The surface this binder covered was a largely hydrophobic patch on a phage protein, formed by several helices and edged by a loop with exposed backbone. The binder was a helical miniprotein of 63 residues.

Target sequence: MARLSDLVNVNINRDSITIQGTPIPVIFTFKSFPYIEEAYGKPYHVFENDINRMLVGKNVRLGKNEIRLMNALIYAMVRSGGTHCTLAEIEGAIPLSDLPGIFQTALNIFNNQNFQKSDMDKIKTEKKN

Starting binder: MEELRRKVAEALRSRDKIDLFIAGLSLQIYLEETEGEGGEEREEAERMFEEVERAMREVAREQ

Structure prediction before any mutation:
């Protein structure tokens, strides 16, 4: 009997991020969407559109909007990963120098999950039009 | 600086949108931390930032 973990990577939606030297488990699933909406204050599809615009946008400057997007994603992934926190704690805990590494991990999970990507594509197709 | 150069070079080679964004973010942080300083390394970082921005625009057109 073959195990799924022998055939595919069963951890594509999970990893860890290091905040001030401490590894924190992170997960991104459908259960993360309410946390994103709580932190961002807008529906998930608005968040998704805004973060995709940030990634392909003409401006890479760290502005208030980009910080808000990044913190909402990190908050949701940390909460979904089982660590209790508030958005204010996320905003206060991450030194600016830690952001690029943390965001690399978070964005890779967000963008490259086959299961999550397929479900998001369905949502976008059904709602965009 | 040497780590930053490597990160930028890898992003420009891969042309991955996330890698490019993160490289740009890392450069922005460096440039903000060194504001008011001159020197060859800072000028190199400014050139790399322009290259990353250009690559991001090119990738966006290809998508």
């Amino acid at each position: 009997m073959a195990r799924l973990s022998d055939l595919v990577n069963v951890n594509i939606n999970r990893d860890s991020i290091t905040i001030q030297g401490t590894p924190i488990p992170v997960i991104f699933t459908f259960k993360s969407f309410p946390y994103i909406e709580e932190a961002y204050g807008k529906p998930y599809h608005v968040f998704e559109n805004d973060i995709n615009r940030m990634l392909v946008g003409k401006n890479v400057r760290l502005g208030k909007n980009e910080i808000r997007l990044m913190n909402a994603l990190i908050y949701a992934m940390v909460r979904s990963g089982g660590t209790h926190c508030t958005l204010a704690e996320i905003e206060g805990a991450i030194p600016l120098s830690d952001l690029p590494g943390i965001f690399q991990t978070a964005l890779n999970i967000f963008n490259n999950q086959n299961f999550q990507k397929s479900d998001m594509d369905k949502i976008k197709t059904e709602k965009k039009n | 600086m040497e780590e930053l150069r490597r990160k930028v070079a890898e992003a420009l080679r891969s042309r991955d949108k996330i890698d490019l964004f993160i490289a740009g973010l890392s450069l922005q942080i460096y440039l903000e931390e060194t504001e008011g300083e001159g020197g060859e390394e800072r000028e190199e970082a400014e050139r790399m930032f322009e290259e990353v921005e250009r690559a991001m625009r090119e990738v966006a057109r290809e998508q």

The binder's second helix laid Ile18, Phe21, Ile22, Leu25 and Ile29 across the patch, while its third helix ran beside the target loop at Lys58 and Val60. Each mutant was made from the best design so far, the template, and compared with it. All the structures and outcomes here were computed, with predicted complexes judged at their interface, and none was measured.

We began with D16N, at a binder loop aspartate with no lasting target contact. The predicted effect on binding was nil. Asn16 also stayed clear of the target, so the charge there probably mattered little, and the starting design remained the template.

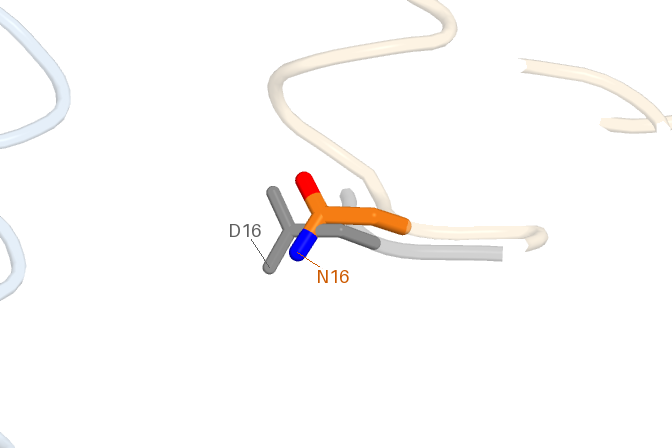
D16N, with no target residue near enough to draw; close-ups show old side chains in gray, new ones in orange and target residues in blue. Dashes in these pictures mark polar contacts in a single prediction; a bond that most other predictions lack is treated as absent in the text.

Next came F21Y, Q28V, I29V and E33Q together. Phe21 had rested on the target's Met54, Leu55 and Leu107, Gln28 on Arg61 and Leu62, with a hydrogen bond to the latter's backbone, and Ile29 on Leu96 and Pro100. Glu33 had no steady partner. With these mutations, the binder was predicted to hold the target more firmly. Tyr21 traded Leu107 for the target's Val60 and Met70, Val28 met Val60 and Leu62, Val29 added Ser97, and Gln33 grazed the surface. Closer nonpolar packing around Val60 may have helped, though no single mutation could be credited. This became the template.

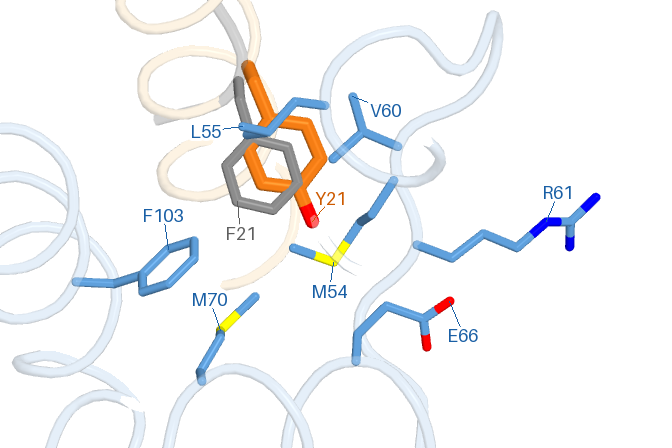
F21Y among target residues including Met54, Leu55, Val60 and Met70.

F49Y added a hydroxyl to a third-helix ring that leaned on the target's Val60. Our model suggested that it enhanced recognition of the target. Tyr49 kept that contact and hydrogen-bonded to the backbone of Val60, although the binder's Glu53 lost its own bond there. A ring that both covered the side chain and satisfied the backbone seemed to suit this loop, and the mutation was carried forward.

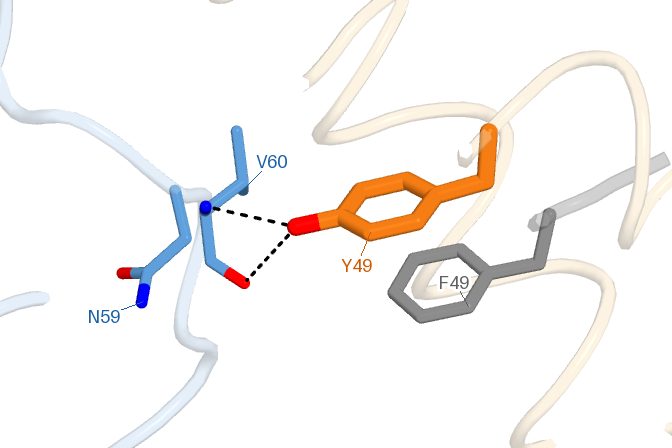
F49Y beside the target's Asn59 and Val60.

K7R, L25W, Y49G and R57K followed. Lys7 had made no steady contact, Leu25 sat against the target's Val60, Met70 and Pro100, Tyr49 held Val60, and Arg57 lay along Lys58. The predicted effect was strongly unfavorable, and no reliable complex emerged. Tryptophan may have crowded the patch while glycine removed the ring from the loop, but these could not be separated.

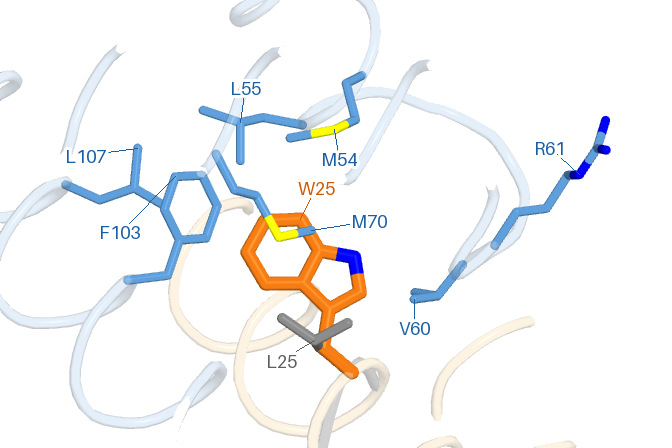
L25W overlaid on the template's pose, near the target's Leu55, Val60, Met70 and Phe103.

G24A put a methyl group where the binder's glycine just brushed the target's Val60. With it, the binder was expected to hold the target less firmly. Ala24 now pressed on Val60, while the binder's Val28 lost Leu62 and Glu53 rearranged against Asn59. Perhaps the loop needed the room that glycine left, so we kept the template.

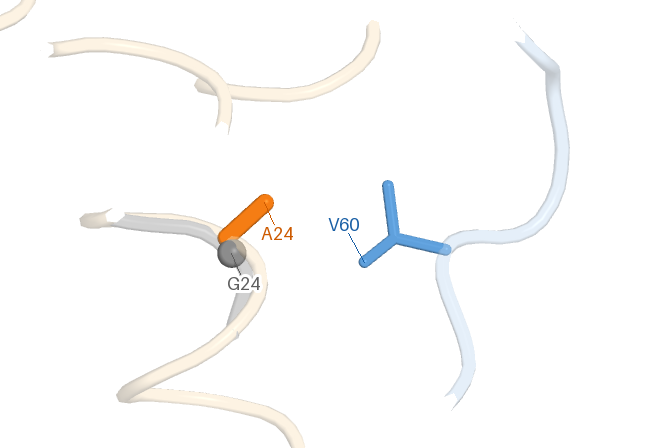
G24A next to the target's Val60.

Another mutant combined I18P, I22T, E53D and Q63R. Ile18 had touched the target's Leu107 and Asn111, Ile22 its Phe103 and Gln104, and Glu53 its Asn59, while Gln63 was free. Our model suggested that the set severely hindered recognition, and it could not place the binder with confidence. Proline can disrupt a helix and threonine offers less hydrophobic surface, so either may have contributed.

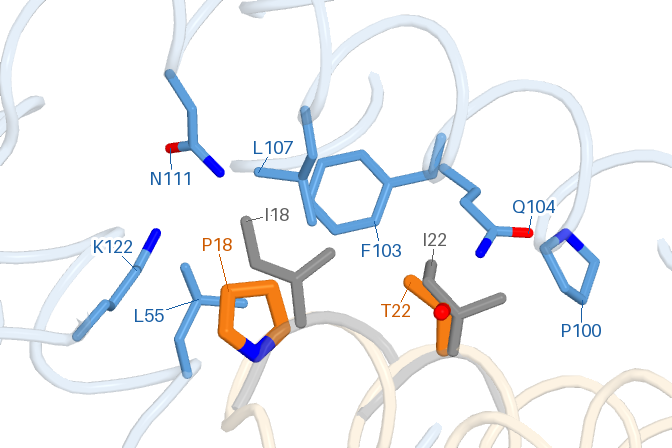
I22T and I18P facing target residues including Phe103, Gln104, Leu107 and Asn111.

Then came I22L, M56V, R57Y and E62Y. Ile22 had lain against the target's Phe103 and Gln104, Met56 against Val60, and Arg57 against Lys58; Glu62 had no partner. For predicted binding, the combination was highly unfavorable. Leu22 added the target's Leu107, the binder's new Val56 met Lys58 and Asn59 instead of Val60, Tyr57 stayed on Lys58, and Tyr62 remained free. The binder's Leu25 also lost Val60, so a looser grip on that residue was one possible cause.

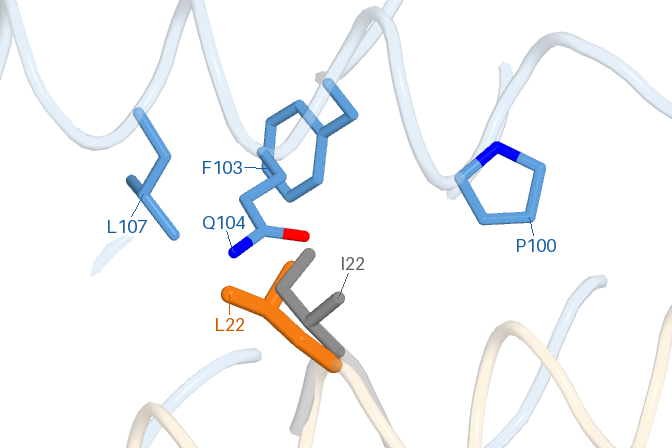
I22L with the target's Pro100, Phe103, Gln104 and Leu107.

L25E, E53K, A60Q and Q63P were tried together. Leu25 had covered the target's Val60, Met70 and Pro100, Glu53 met Asn59, Ala60 skimmed Val56, and Gln63 had no regular contact. With these mutations, the binder was predicted to hold the target far less firmly, and its position was uncertain. Burying a carboxylate among nonpolar side chains is costly, which made Glu25 a suspect, though an unproven one.

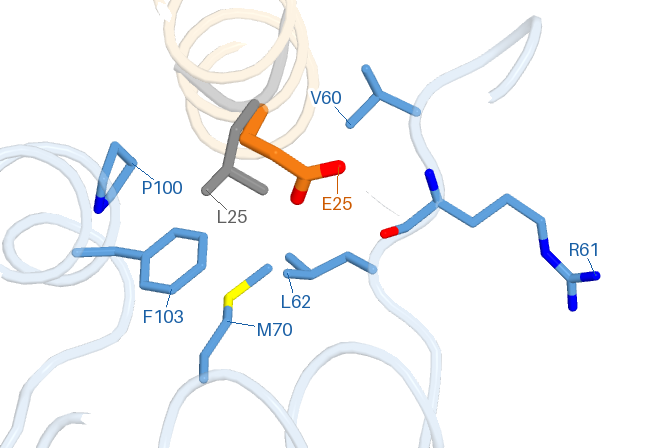
L25E overlaid on the template's pose, near the target's Val60, Leu62, Met70 and Pro100.

V29A trimmed a side chain that rested on the target's Leu96 and Pro100. Our model suggested that it greatly hindered recognition. Ala29 only grazed the target's Ile67, Leu96 and Leu99, the binder shifted, and its Tyr21 lost Val60 and Met70. Isoleucine and valine had both served here, so some branched bulk was probably needed to seat this end of the helix.

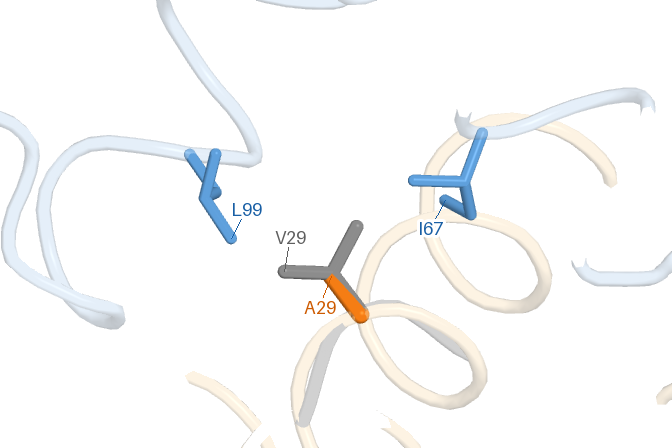
V29A near the target's Ile67 and Leu99, with the old binder overlaid on the new pose.

Q63N shortened the binder's terminal residue, which had no steady contact. It had no appreciable effect on predicted binding. Asn63 likewise stayed off the target, as one might expect so far from the patch, and the template stood.

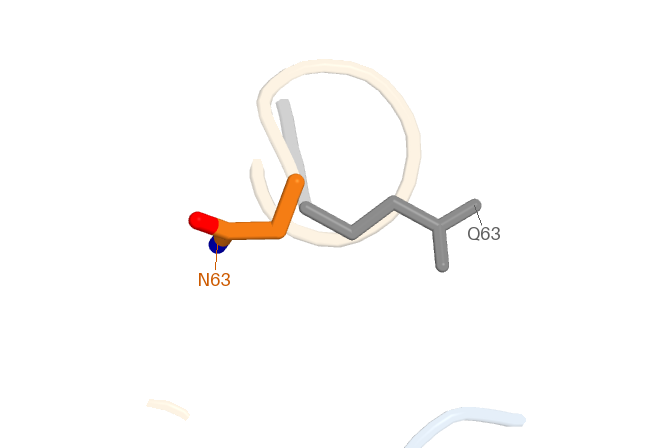
Q63N, with the old binder overlaid on the new pose and no target residue close enough to draw.

I22V, Q33Y, R57D and E62Y changed the residues lying against the target's Phe103 and Gln104, its Ser97 and its Lys58, respectively, along with the unengaged Glu62. With them, the binder was expected to hold the target less firmly. Val22 added Pro100, Tyr33 moved to Leu96, Asp57 only brushed Val60, and Tyr62 found no partner. The binder shifted and its Tyr21 lost its packing against Met54, Met70 and Phe103, which may have outweighed the new contacts.

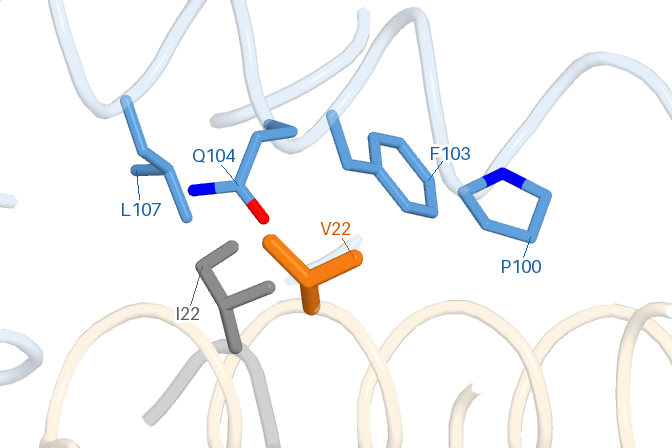
I22V with the target's Pro100, Phe103, Gln104 and Leu107.

We next examined D16N, K17M, M56R and A60I. Asp16 had been free, Lys17 had skimmed the target's Leu55 and Val56, Met56 had leaned on Val60, and Ala60 had grazed Val56. Our model suggested that these mutations enhanced recognition. Asn16 stayed free, while Met17 and Ile60 both settled against the target's Val56. Arg56 kept the Val60 contact and hydrogen-bonded to the backbone of Leu55 and Gly57. Covering a nonpolar side chain and satisfying exposed backbone could both have helped, and all four mutations entered the template.

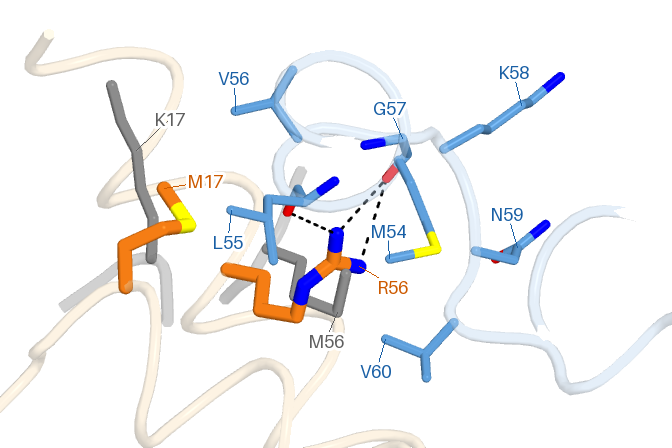
M56R and K17M along the target's stretch from Met54 to Val60.

I18V, L25K, S26E and E53D came next. Ile18 had contacted the target's Leu107 and Asn111, and Leu25 its Val60, Leu62, Met70 and Pro100. Ser26 had brushed Pro100, while Glu53 touched Asn59 and again bonded to the Val60 backbone. The predicted effect was very unfavorable, with no trustworthy placement of the binder. A charged lysine in the hydrophobic center was a plausible cause, though not an isolated one.

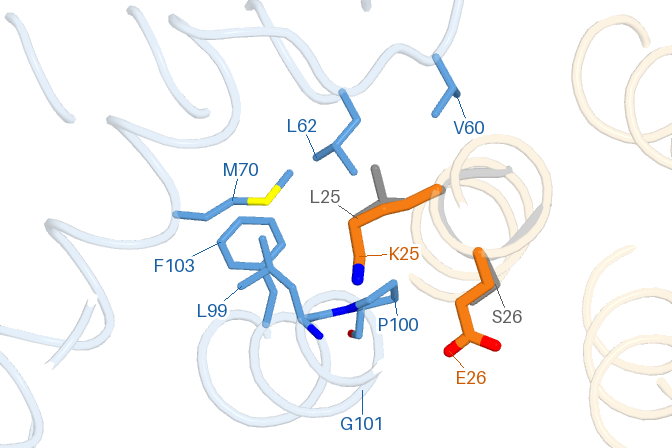
L25K and S26E overlaid on the template's pose, near the target's Leu62, Met70, Pro100 and Phe103.

S26N enlarged the serine at the edge of the target's Pro100. With it, the binder was predicted to hold the target about as firmly. Asn26 made fuller contact with Pro100, but the binder's Ile22 lost Phe103. The two changes may have offset each other, and Ser26 stayed.

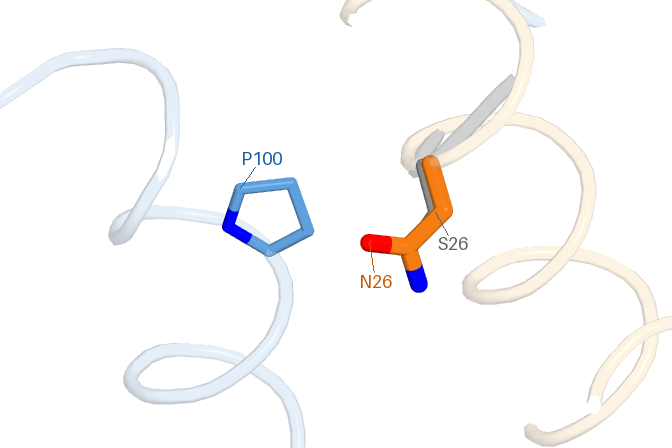
S26N beside the target's Pro100.

R56F replaced the arginine that lay on the target's Val60 and bonded to the backbone of Leu55 and Gly57. Our model suggested that it strongly hindered recognition. Phe56 still reached Val60, but its ring could make neither hydrogen bond. This position therefore seemed to reward a long hydrogen-bond donor over hydrophobic bulk.

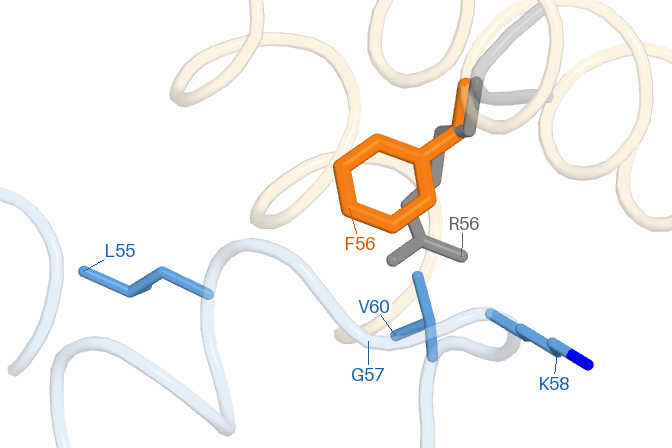
R56F near the target's Leu55, Gly57, Lys58 and Val60, with the old binder overlaid on the new pose.

Y21R exchanged the ring nestled among the target's Met54, Leu55, Val60, Met70 and Phe103. Its computed effect was sharply unfavorable, and no dependable binding arrangement remained. Phenylalanine and tyrosine had both been accommodated, so this pocket probably called for an aromatic ring and could not compensate a buried charge.

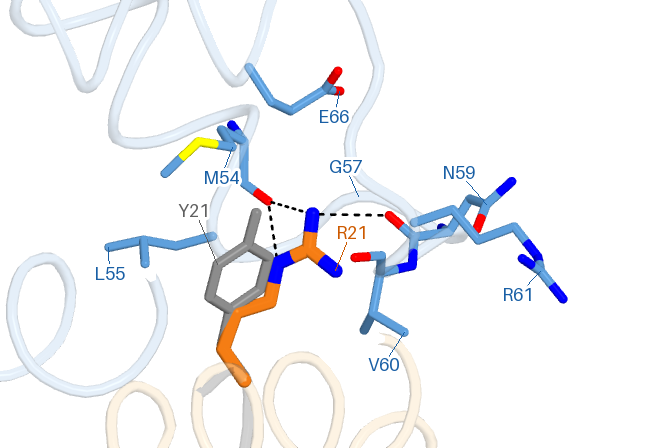
Y21R among target residues including Met54, Leu55, Val60 and Glu66.

M17I, S26D, E53D and R56M were combined. Met17 had rested on the target's Val56, Ser26 had skimmed Pro100, Glu53 had bonded to the Val60 backbone, and Arg56 to that of Leu55 and Gly57. With these mutations, the binder was expected to hold the target less firmly. Asp26 leaned on Pro100 and Met56 kept Val60, but Ile17 merely brushed Leu55 and Asp53 hardly reached the loop. The backbone bonds from positions 53 and 56 were gone, which likely contributed.

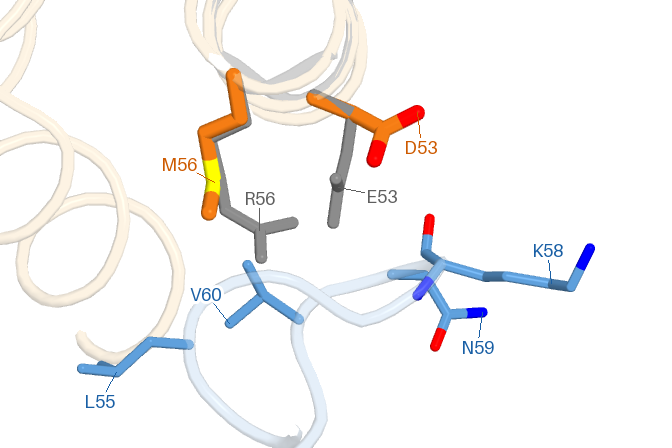
R56M and E53D near the target's Leu55, Lys58, Asn59 and Val60, with the old binder overlaid on the new pose.

L25N put an amide in place of the leucine surrounded by the target's Val60, Leu62, Met70 and Pro100. Our model suggested that it badly hindered recognition, leaving the binder without a convincing position. As a lone mutation, it pointed to position 25 itself. Together with the tryptophan, glutamate and lysine mutants, it implied a need for a nonpolar side chain of moderate size.

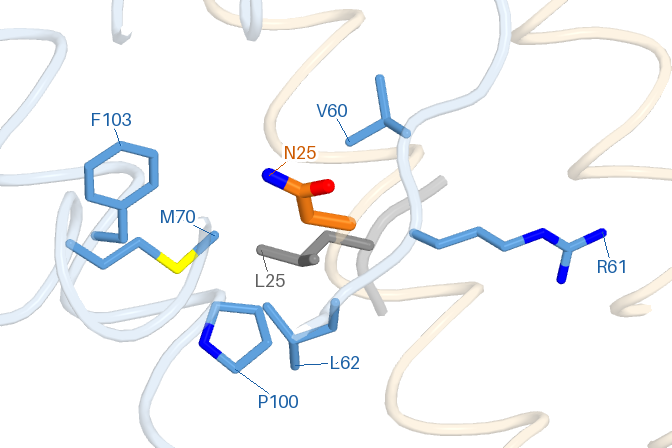
L25N near the target's Val60, Leu62, Met70, Pro100 and Phe103.

The best design overall carried F21Y, Q28V, I29V and E33Q, then F49Y, and then D16N, K17M, M56R and A60I. Its interface was modelled with confidence, and it was predicted to bind far better than the starting design.

Final binder: MEELRRKVAEALRSRNMIDLYIAGLSLVVYLEQTEGEGGEEREEAERMYEEVERARREVIREQ

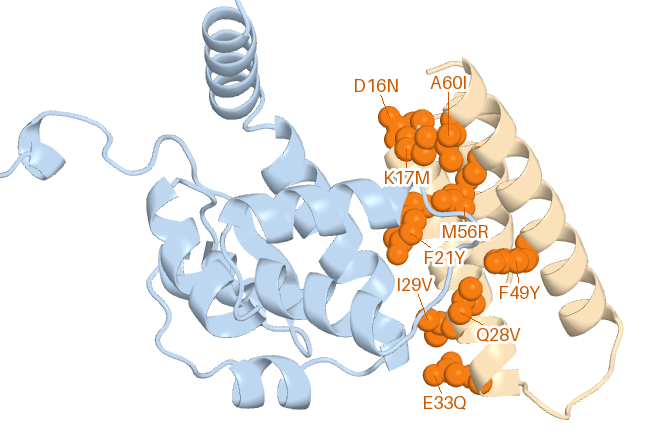
The whole final complex, with the target pale blue, the binder pale orange and side chains that differ from the start as orange spheres.

On the second helix, the predictions favored an aromatic ring at binder position 21, leucine at 25 and a branched hydrophobic residue at 29, covering the target from Met54 and Leu55 across Val60 and Met70 to Pro100. Glycine at 24 appeared to leave room for Val60. Ile18 and Ile22 covered the target helix bearing Phe103 and Leu107, though neither was mutated alone.

Along the target loop, the predictions favored side chains able to hydrogen-bond to backbone: Tyr49 and, less certainly, Glu53 at Val60, and Arg56 at Leu55 and Gly57. Nonpolar Met17 and Ile60 around the target's Val56, like Val28 against its Val60, were supported only as parts of groups. The predictions argued against charge at binder position 21, polarity at 25, alanine at 24 or 29, and phenylalanine at 56, while small polar substitutions at 16, 26 and 63 made little difference.